The binder covers a patch of strands and loops on the copper chaperone PCu(A)C from Betaproteobacteria. A tyrosine, an isoleucine and an alanine of the target offer nonpolar surface there, surrounded by polar and charged side chains. The binder is a three-helix miniprotein of 66 residues. All structures and binding effects described here are computed rather than measured.

Target sequence: MSPAPSRRALLQAGLLLCTAAVLPRARACEFFATTLRVTHPWTRATAPYADSCIVSLKIDEVASDDRLVALRSPVATGARVDGHDGVDVPIPAGRETVFGDGGPTLRLVGLRHPLEIARSYPLELVFERGGTVAATLNVDYGRFL

Starting binder: SEEKERLLRIIRRIMRRDIRRYKATDGKNYEESFKLYRALKEIARKYGLEEEFDRITDEVYREVSQ

The two are predicted to dock like this:
Amino acid sequence: MSPAPSRRALLQAGLLLCTAAVLPRARACEFFATTLRVTHPWTRATAPYADSCIVSLKIDEVASDDRLVALRSPVATGARVDGHDGVDVPIPAGRETVFGDGGPTLRLVGLRHPLEIARSYPLELVFERGGTVAATLNVDYGRFL
Amino acid sequence: SEEKERLLRIIRRIMRRDIRRYKATDGKNYEESFKLYRALKEIARKYGLEEEFDRITDEVYREVSQ
């Protein structure tokens, strides 16, 4: 006589599956918090003496109002938005937020080394509600002058 | 030499296709694209063509970005 799975075991399995479905996920150039998507963080290669880079990226699929409260990378000592130290940017639900291209300017500062064309570096975005997104900063094919 | 010129033509064709696709897909294939770039640059370097490779990359990037 084989025991059937208990109702508790089935409910626990269902809960684990639901919990796994809400965890952040990543795809190629798309990186996900539970409540939003970060798409294609990129920058240009830096001149040998440059100590900062402008980070371009898009945030969309925003389920509820949030805030970007930190931008971090092992390649830099800090970050700025529009020339101000630190990062504190509202991310409205139901809208797309584009950094670069006429939007707010994100900048990594205190670069520890130049950033090279066609290389990727770790980038973390910290959201007040969405949590920490482990993303990748891509150095685009554009060359410094 | 003819061999170097042939290699550069092949490299240009590959880079044009790859950079065009990378930009059209907003970098979704960046891992494969970046790996290909680095491999081709290393080949070019081994044959003394790194400067030409960089020039090709700049030209293709401008072309795709117009």

Each step makes one or two replacements in the working design, the best binder so far.

## Step 1: Positions 22 and 28

The binder replacements are Tyr22 to Phe and Lys28 to Arg. Tyr22 hydrogen-bonds to target His40 and rests on target Tyr141, while Lys28 forms a salt bridge with target Glu30. The prediction is that the pair weakens binding. No reliable binding geometry emerges, and the starting design stays. The missing hydroxyl may matter, but the two effects cannot be separated.

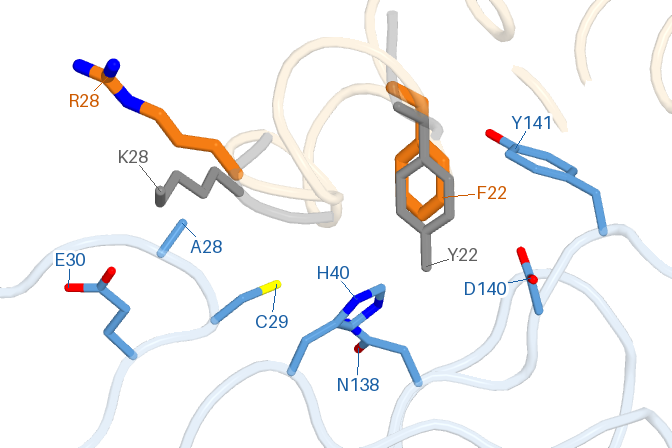
Tyr22 to Phe and Lys28 to Arg near target Glu30, His40 and Tyr141, with old side chains gray, new ones orange and target residues blue. Here and below, any dashes link polar atoms that lie close in one sampled model; the description keeps to bonds found in a majority of the models.

## Step 2: Positions 16 and 34

Arg16 to Glu accompanies Phe34 to Ile. Arg16 has no lasting partner, whereas Phe34 lies against target Ala118, Arg119, Asn138 and Tyr141. In short, the pair pushes predicted binding sharply downward. The binder cannot be placed with confidence; perhaps branched isoleucine fits this spot poorly.

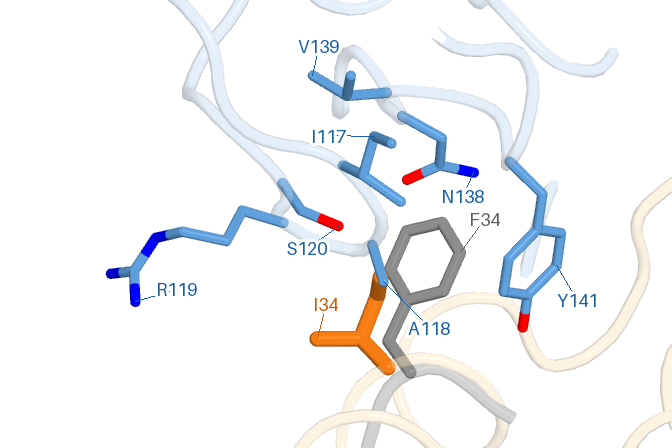
An overlay of Phe34 to Ile near target Ala118, Arg119 and Tyr141.

## Step 3: Positions 22 and 61

Tyr22 to Phe, beside target His40, now comes with Tyr61 to Glu. Tyr61 hydrogen-bonds to target Arg44 and Asp140 and covers target Tyr141 and Gly142. With both, modelled binding comes out far weaker than for the working design. No clear pose results. Glutamate plausibly sacrifices ring packing while bringing negative charge near Asp140.

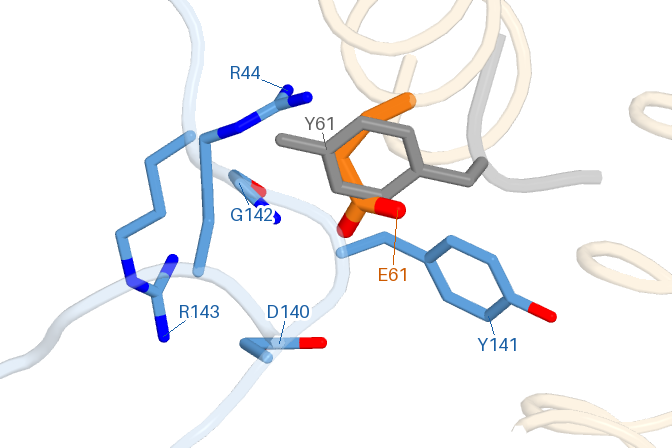
Tyr61 to Glu beside target Arg44, Asp140 and Tyr141.

## Step 4: Positions 28 and 34

Lys28 to Arg alters the partner of target Glu30, and Phe34 to Leu replaces the ring against target Ala118 and Tyr141. When these enter the working design, computed binding is greatly weakened. The placement is again uncertain, which suggests that hydrophobicity alone is not enough at position 34.

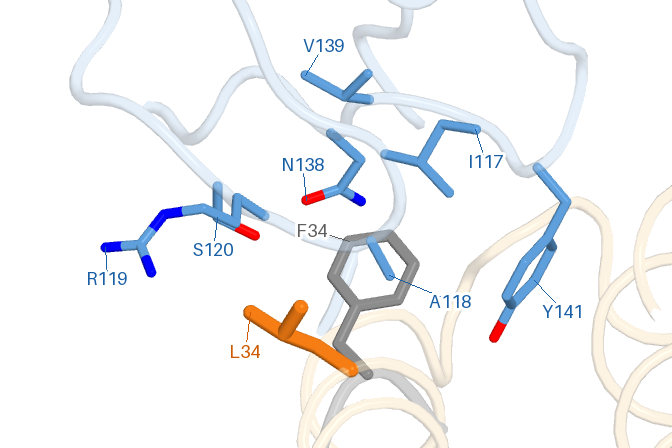
An overlay of Phe34 to Leu near target Ala118, Asn138 and Tyr141.

## Step 5: Positions 28 and 36

Lys28 to Ala is paired with Leu36 to Phe. Lys28 bridges to target Glu30, and Leu36 makes no consistent contact. With these replacements, the binder's predicted hold tightens, and both are carried forward. The binder shifts on the target. Its Ala28 only grazes the target's Ala28 and Cys29, and Phe36 has no steady partner, so these contacts do not explain the gain.

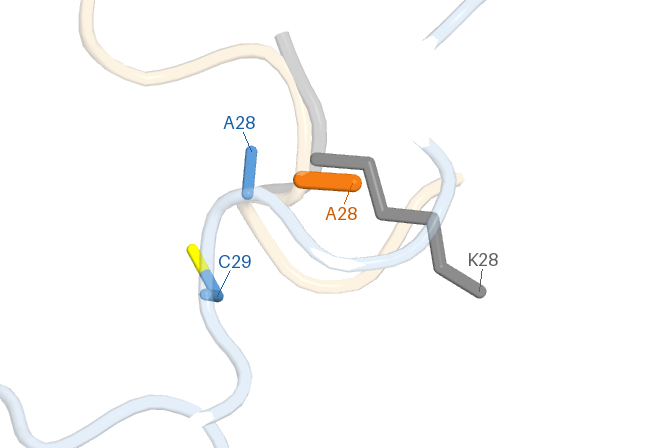
An overlay of binder Lys28 to Ala beside target Ala28 and Cys29.

## Step 6: Position 34

Phe34 to Glu changes only the residue lying against target Ala118, Arg119, Asn138 and Tyr141. The prediction is that it weakens binding severely. No dependable pose remains. Although Arg119 is nearby, partly burying a carboxylate probably costs more than any charge pairing returns.

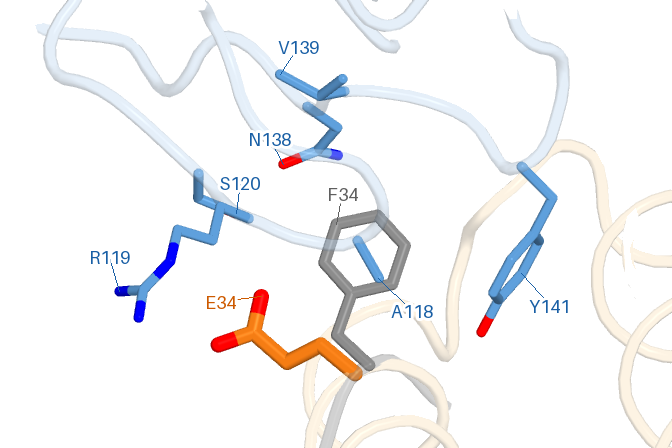
An overlay of Phe34 to Glu near target Ala118, Arg119 and Tyr141.

## Step 7: Positions 28 and 34

Ala28 to Arg comes with Phe34 to Ala. The old alanine skims the target, while the ring sits against target Ala118, Arg119, Asn138 and Tyr141. Together they push computed binding upward, and the working design takes both.

Arg28 pairs with target Glu30 but lies near target Arg37, a like charge. Ala34 touches Ala118 and makes a backbone hydrogen bond to Tyr141. Binder Tyr30 gains packing against Ala118, while binder Asp26 loses some contact with target His40. A small side chain at position 34 may let the helix settle more closely than Phe, Ile, Leu or Glu allows, though this step alone cannot assign credit.

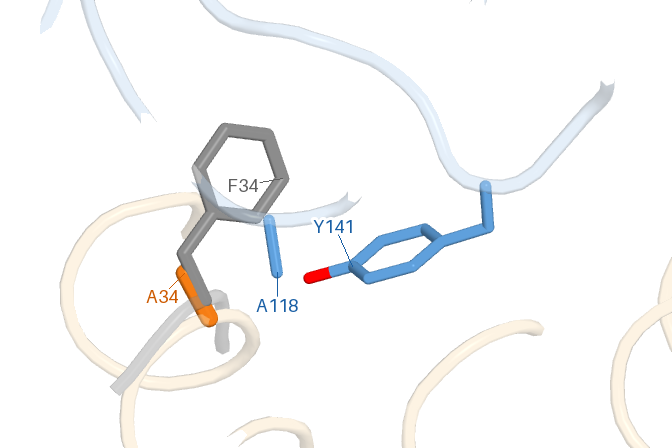
An overlay of Phe34 to Ala beside target Ala118 and Tyr141.

## Step 8: Positions 7 and 58

The replacements are Leu7 to Gln and Asp58 to Arg. Leu7 now touches Leu10 in a helix of the target, and Asp58 forms a salt bridge with target Arg143. With both, predicted binding comes out far weaker than for the working design. The binder moves; Gln7 still meets Leu10, but Arg58 has no stable contact. Repulsion from Arg143 is a likely contributor.

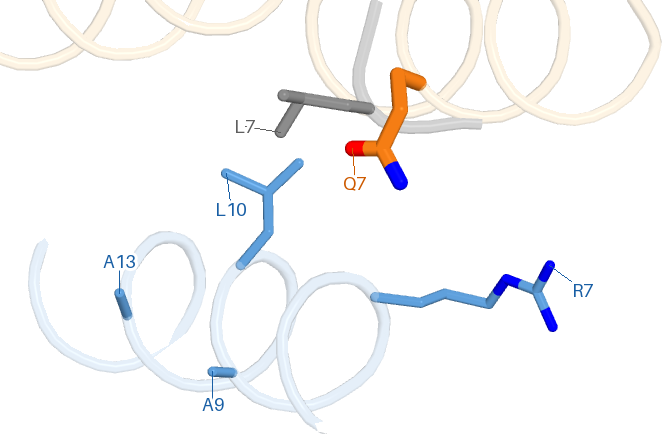
Binder Leu7 to Gln near target Arg7, Leu10 and Ala13.

## Step 9: Positions 37 and 38

Tyr37 to Phe joins Arg38 to Ala. Tyr37 rests on target Ile117, Ala118 and Tyr141, and Arg38 hydrogen-bonds to the Ala118 backbone. When both are introduced, modelled binding is greatly weakened. The complex has no well-defined arrangement. Losing the arginine's hydrogen bond, the tyrosine's hydroxyl or both could be responsible.

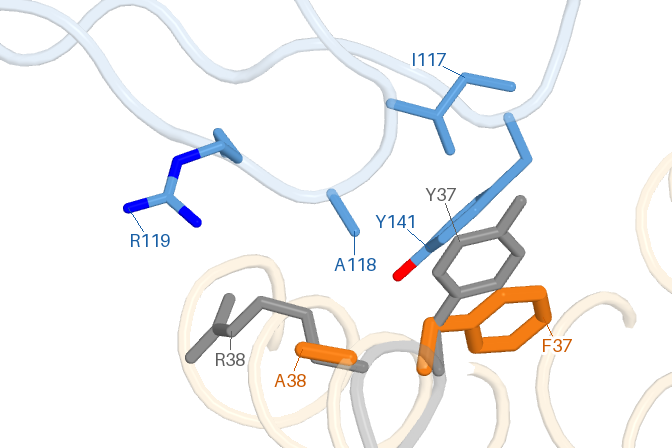
An overlay of Tyr37 to Phe and Arg38 to Ala near target Ile117, Ala118 and Arg119.

## Step 10: Position 30

Tyr30 to His replaces a residue that contacts target Ala118, Asn138 and Val139 and hydrogen-bonds to the target backbone at Arg119 and Val139. With histidine, the predicted hold loosens greatly. His30 keeps the bond to Val139 and adds one to Asn138, but loses the Arg119 bond and the Val139 packing. The shorter side chain probably cannot span the site.

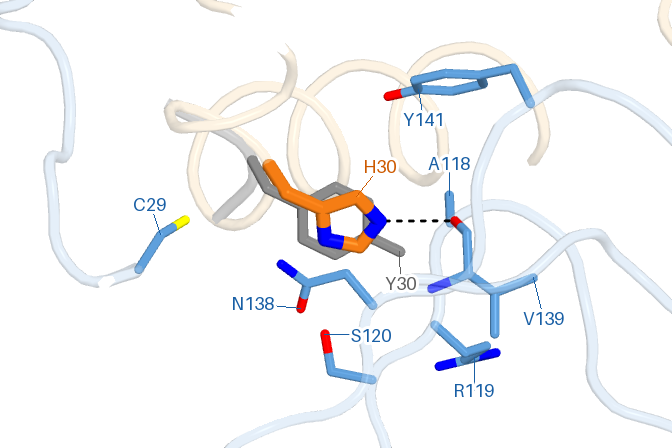
Tyr30 to His among target Ala118, Arg119, Asn138 and Val139.

## Step 11: Positions 10 and 14

Ile10 to Val and Ile14 to Ala both face the target helix. Ile10 touches target Ala13, and Ile14 touches target Ala13, Leu16 and Leu17. The prediction is that binding stays about the same, so neither is kept. Val10 retains its contact, while Ala14 reaches only Leu17. This patch appears to tolerate smaller nonpolar groups.

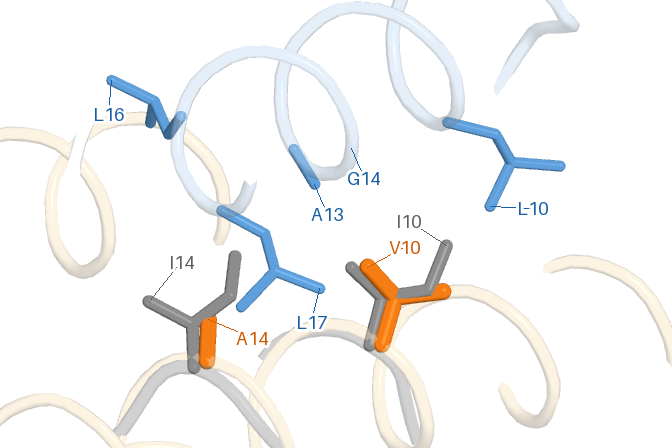
Ile10 to Val and Ile14 to Ala facing target Ala13, Leu16 and Leu17.

## Step 12: Positions 36 and 37

Phe36 to Arg is combined with Tyr37 to Glu. Phe36 by now leans on target Leu16, and Tyr37 on target Ile117, Ala118 and Tyr141. In short, the pair drives expected binding steeply downward. No convincing pose is found, plausibly because charged groups now face two largely nonpolar surfaces.

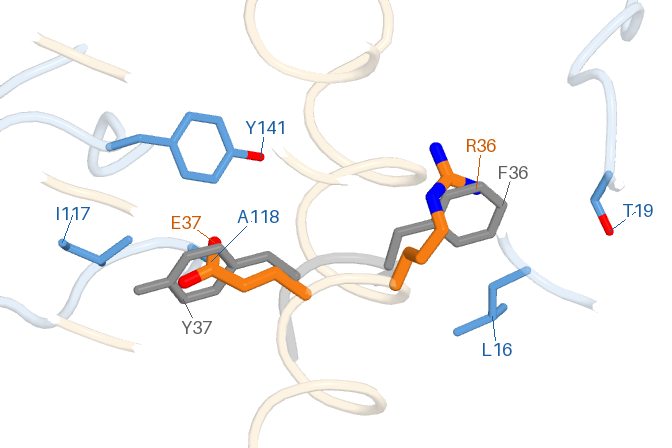
An overlay of Phe36 to Arg and Tyr37 to Glu near target Leu16, Ile117 and Tyr141.

## Step 13: Positions 19 and 36

Ile19 to Tyr and Phe36 to Leu alter residues touching target Tyr141 and Leu16, respectively. With both, computed binding comes out far weaker than for the working design. The pose changes, with Tyr19 still against Tyr141 and Leu36 out of steady contact. Hydrogen bonds from binder Ser33 to Tyr141 and from binder Tyr61 to target Asp140 disappear. Extra bulk at position 19, lost reach at 36 or both may unseat the binder.

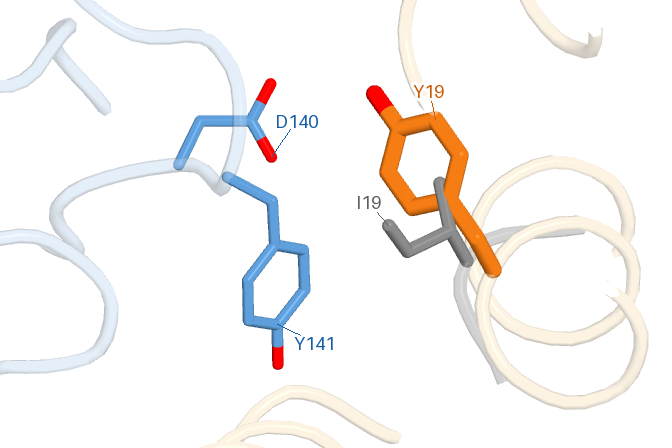
Ile19 to Tyr beside target Asp140 and Tyr141.

## Step 14: Position 28

Arg28 to Ala replaces the side chain that pairs with target Glu30 near target Arg37. When it is introduced, predicted binding improves, and this becomes the working design. The alanine makes only a glancing contact, but binder Asp26 regains its packing and a hydrogen bond with target His40, and binder Tyr30 meets target Tyr141. The salt bridge was apparently worth less than these contacts and relief from the neighbouring positive charge.

This design differs from that of step 5 only by Phe34 to Ala, so that replacement is favored in its own right.

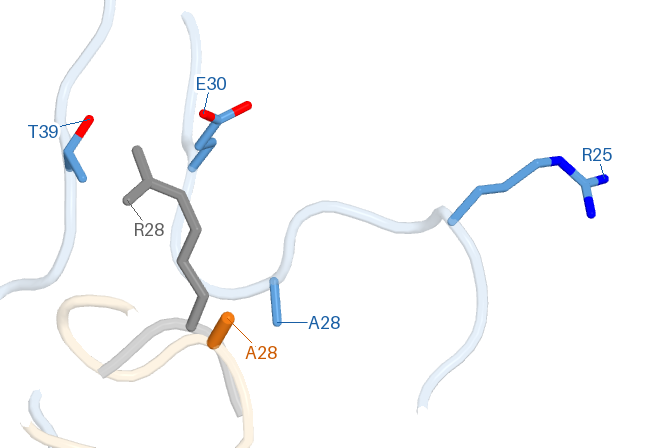
Binder Arg28 to Ala near target Ala28, Glu30 and Thr39.

## Step 15: Position 31

Glu31 to Asp shortens a side chain with no regular target partner. With aspartate, the modelled hold is essentially unchanged, and Glu31 stays. Asp31 also lacks a partner, which probably explains the tolerance. New packing elsewhere, against target Leu17 and Leu23, brings no evident benefit.

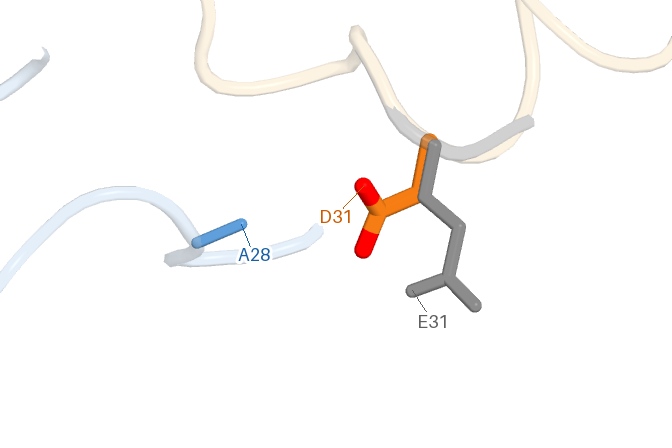
Glu31 to Asp near target Ala28.

## Step 16: Positions 28 and 36

Ala28 to Gly accompanies Phe36 to Leu. The alanine brushes the target's Ala28, and Phe36 covers target Leu16 and Ala20. The prediction is that the pair weakens binding. Gly28 remains marginal, Leu36 loses both contacts, and binder Tyr30 leaves target Tyr141. Leucine may be too short, although glycine could also destabilize the binder's helix.

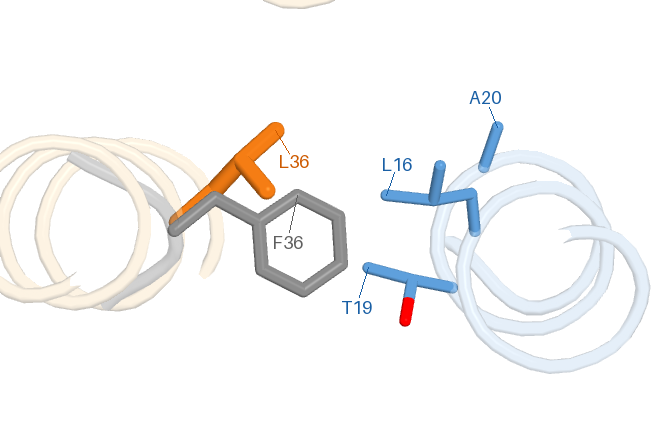
Phe36 to Leu beside target Leu16, Thr19 and Ala20.

## Step 17: Positions 37 and 58

Tyr37 to Met comes with Asp58 to Gly. Tyr37 lies on target Ile117, Ala118 and Tyr141, and Asp58 pairs with target Arg143. Together they push computed binding far downward. No trustworthy placement remains. Removing an aromatic ring and a salt bridge at once is the likely cause, in unknown proportions.

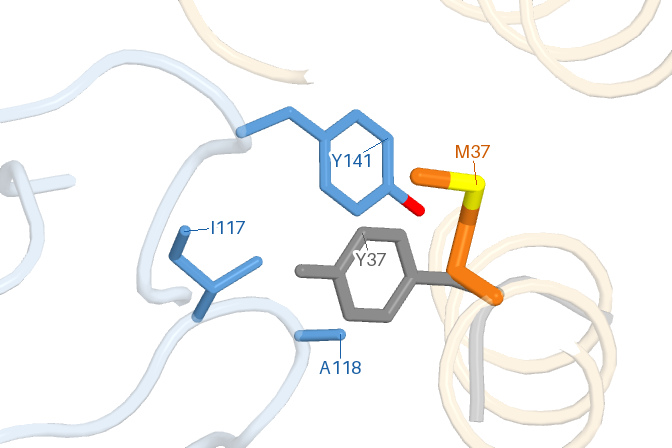
Tyr37 to Met beside target Ile117, Ala118 and Tyr141.

## Step 18: Positions 36 and 39

The replacements are Phe36 to Tyr and Ala39 to Glu. Phe36 contacts target Leu16 and Ala20, and Ala39 just reaches Leu16. With both, predicted binding comes out about equal to the working design, which is retained. Tyr36 keeps the ring's contacts and adds target Thr19, while Glu39 rests against Leu16. Either aromatic ring seems to serve.

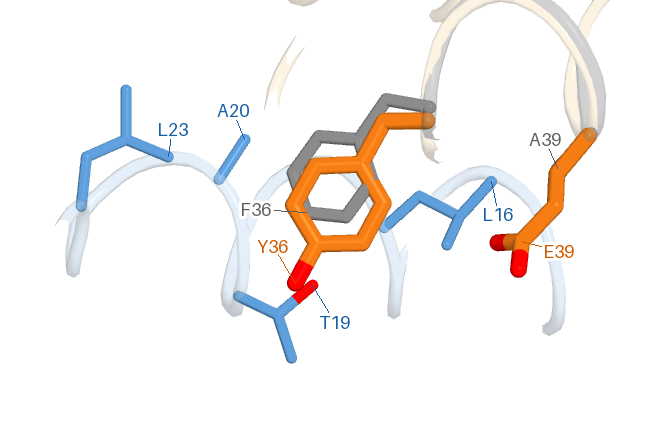
Phe36 to Tyr and Ala39 to Glu near target Leu16, Thr19 and Ala20.

## The resulting design

The best design is that of step 14, carrying Lys28 to Ala, Phe34 to Ala and Leu36 to Phe. It is predicted to bind far better than the start, with a confidently modelled interface.

Final binder: SEEKERLLRIIRRIMRRDIRRYKATDGANYEESAKFYRALKEIARKYGLEEEFDRITDEVYREVSQ

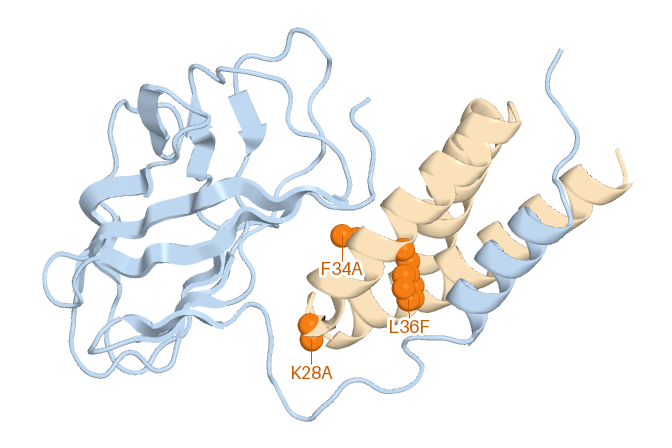
The final complex, with the target pale blue, the binder pale orange and side chains that differ from the start as orange spheres.

The predictions favor a binder that gathers Ile19, Tyr22, Tyr30, Tyr37 and Tyr61 around target Tyr141. Tyrosine seems to suit this surface because it supplies both a ring for packing and a hydroxyl for hydrogen bonds. Polar contacts complete the site: binder Asp26 with target His40, binder Arg38 with the backbone of target Ala118, and binder Asp58 with target Arg143. Among these binder residues only Tyr30 is tested alone, so the case for the others rests on paired replacements or modelled contacts.

The predictions also favor alanine at binder positions 28 and 34, even though larger residues there make more contacts of their own. Against the target's nonpolar helix they favor an aromatic ring at position 36, while tolerating smaller nonpolar residues at 10 and 14. They argue against glutamate at 34, histidine at 30 and arginine at 28. Less directly, they discourage Ile or Leu at 34, extra bulk at 19, leucine or arginine at 36, and giving up Arg38, Asp58 or the tyrosines at 22, 37 and 61.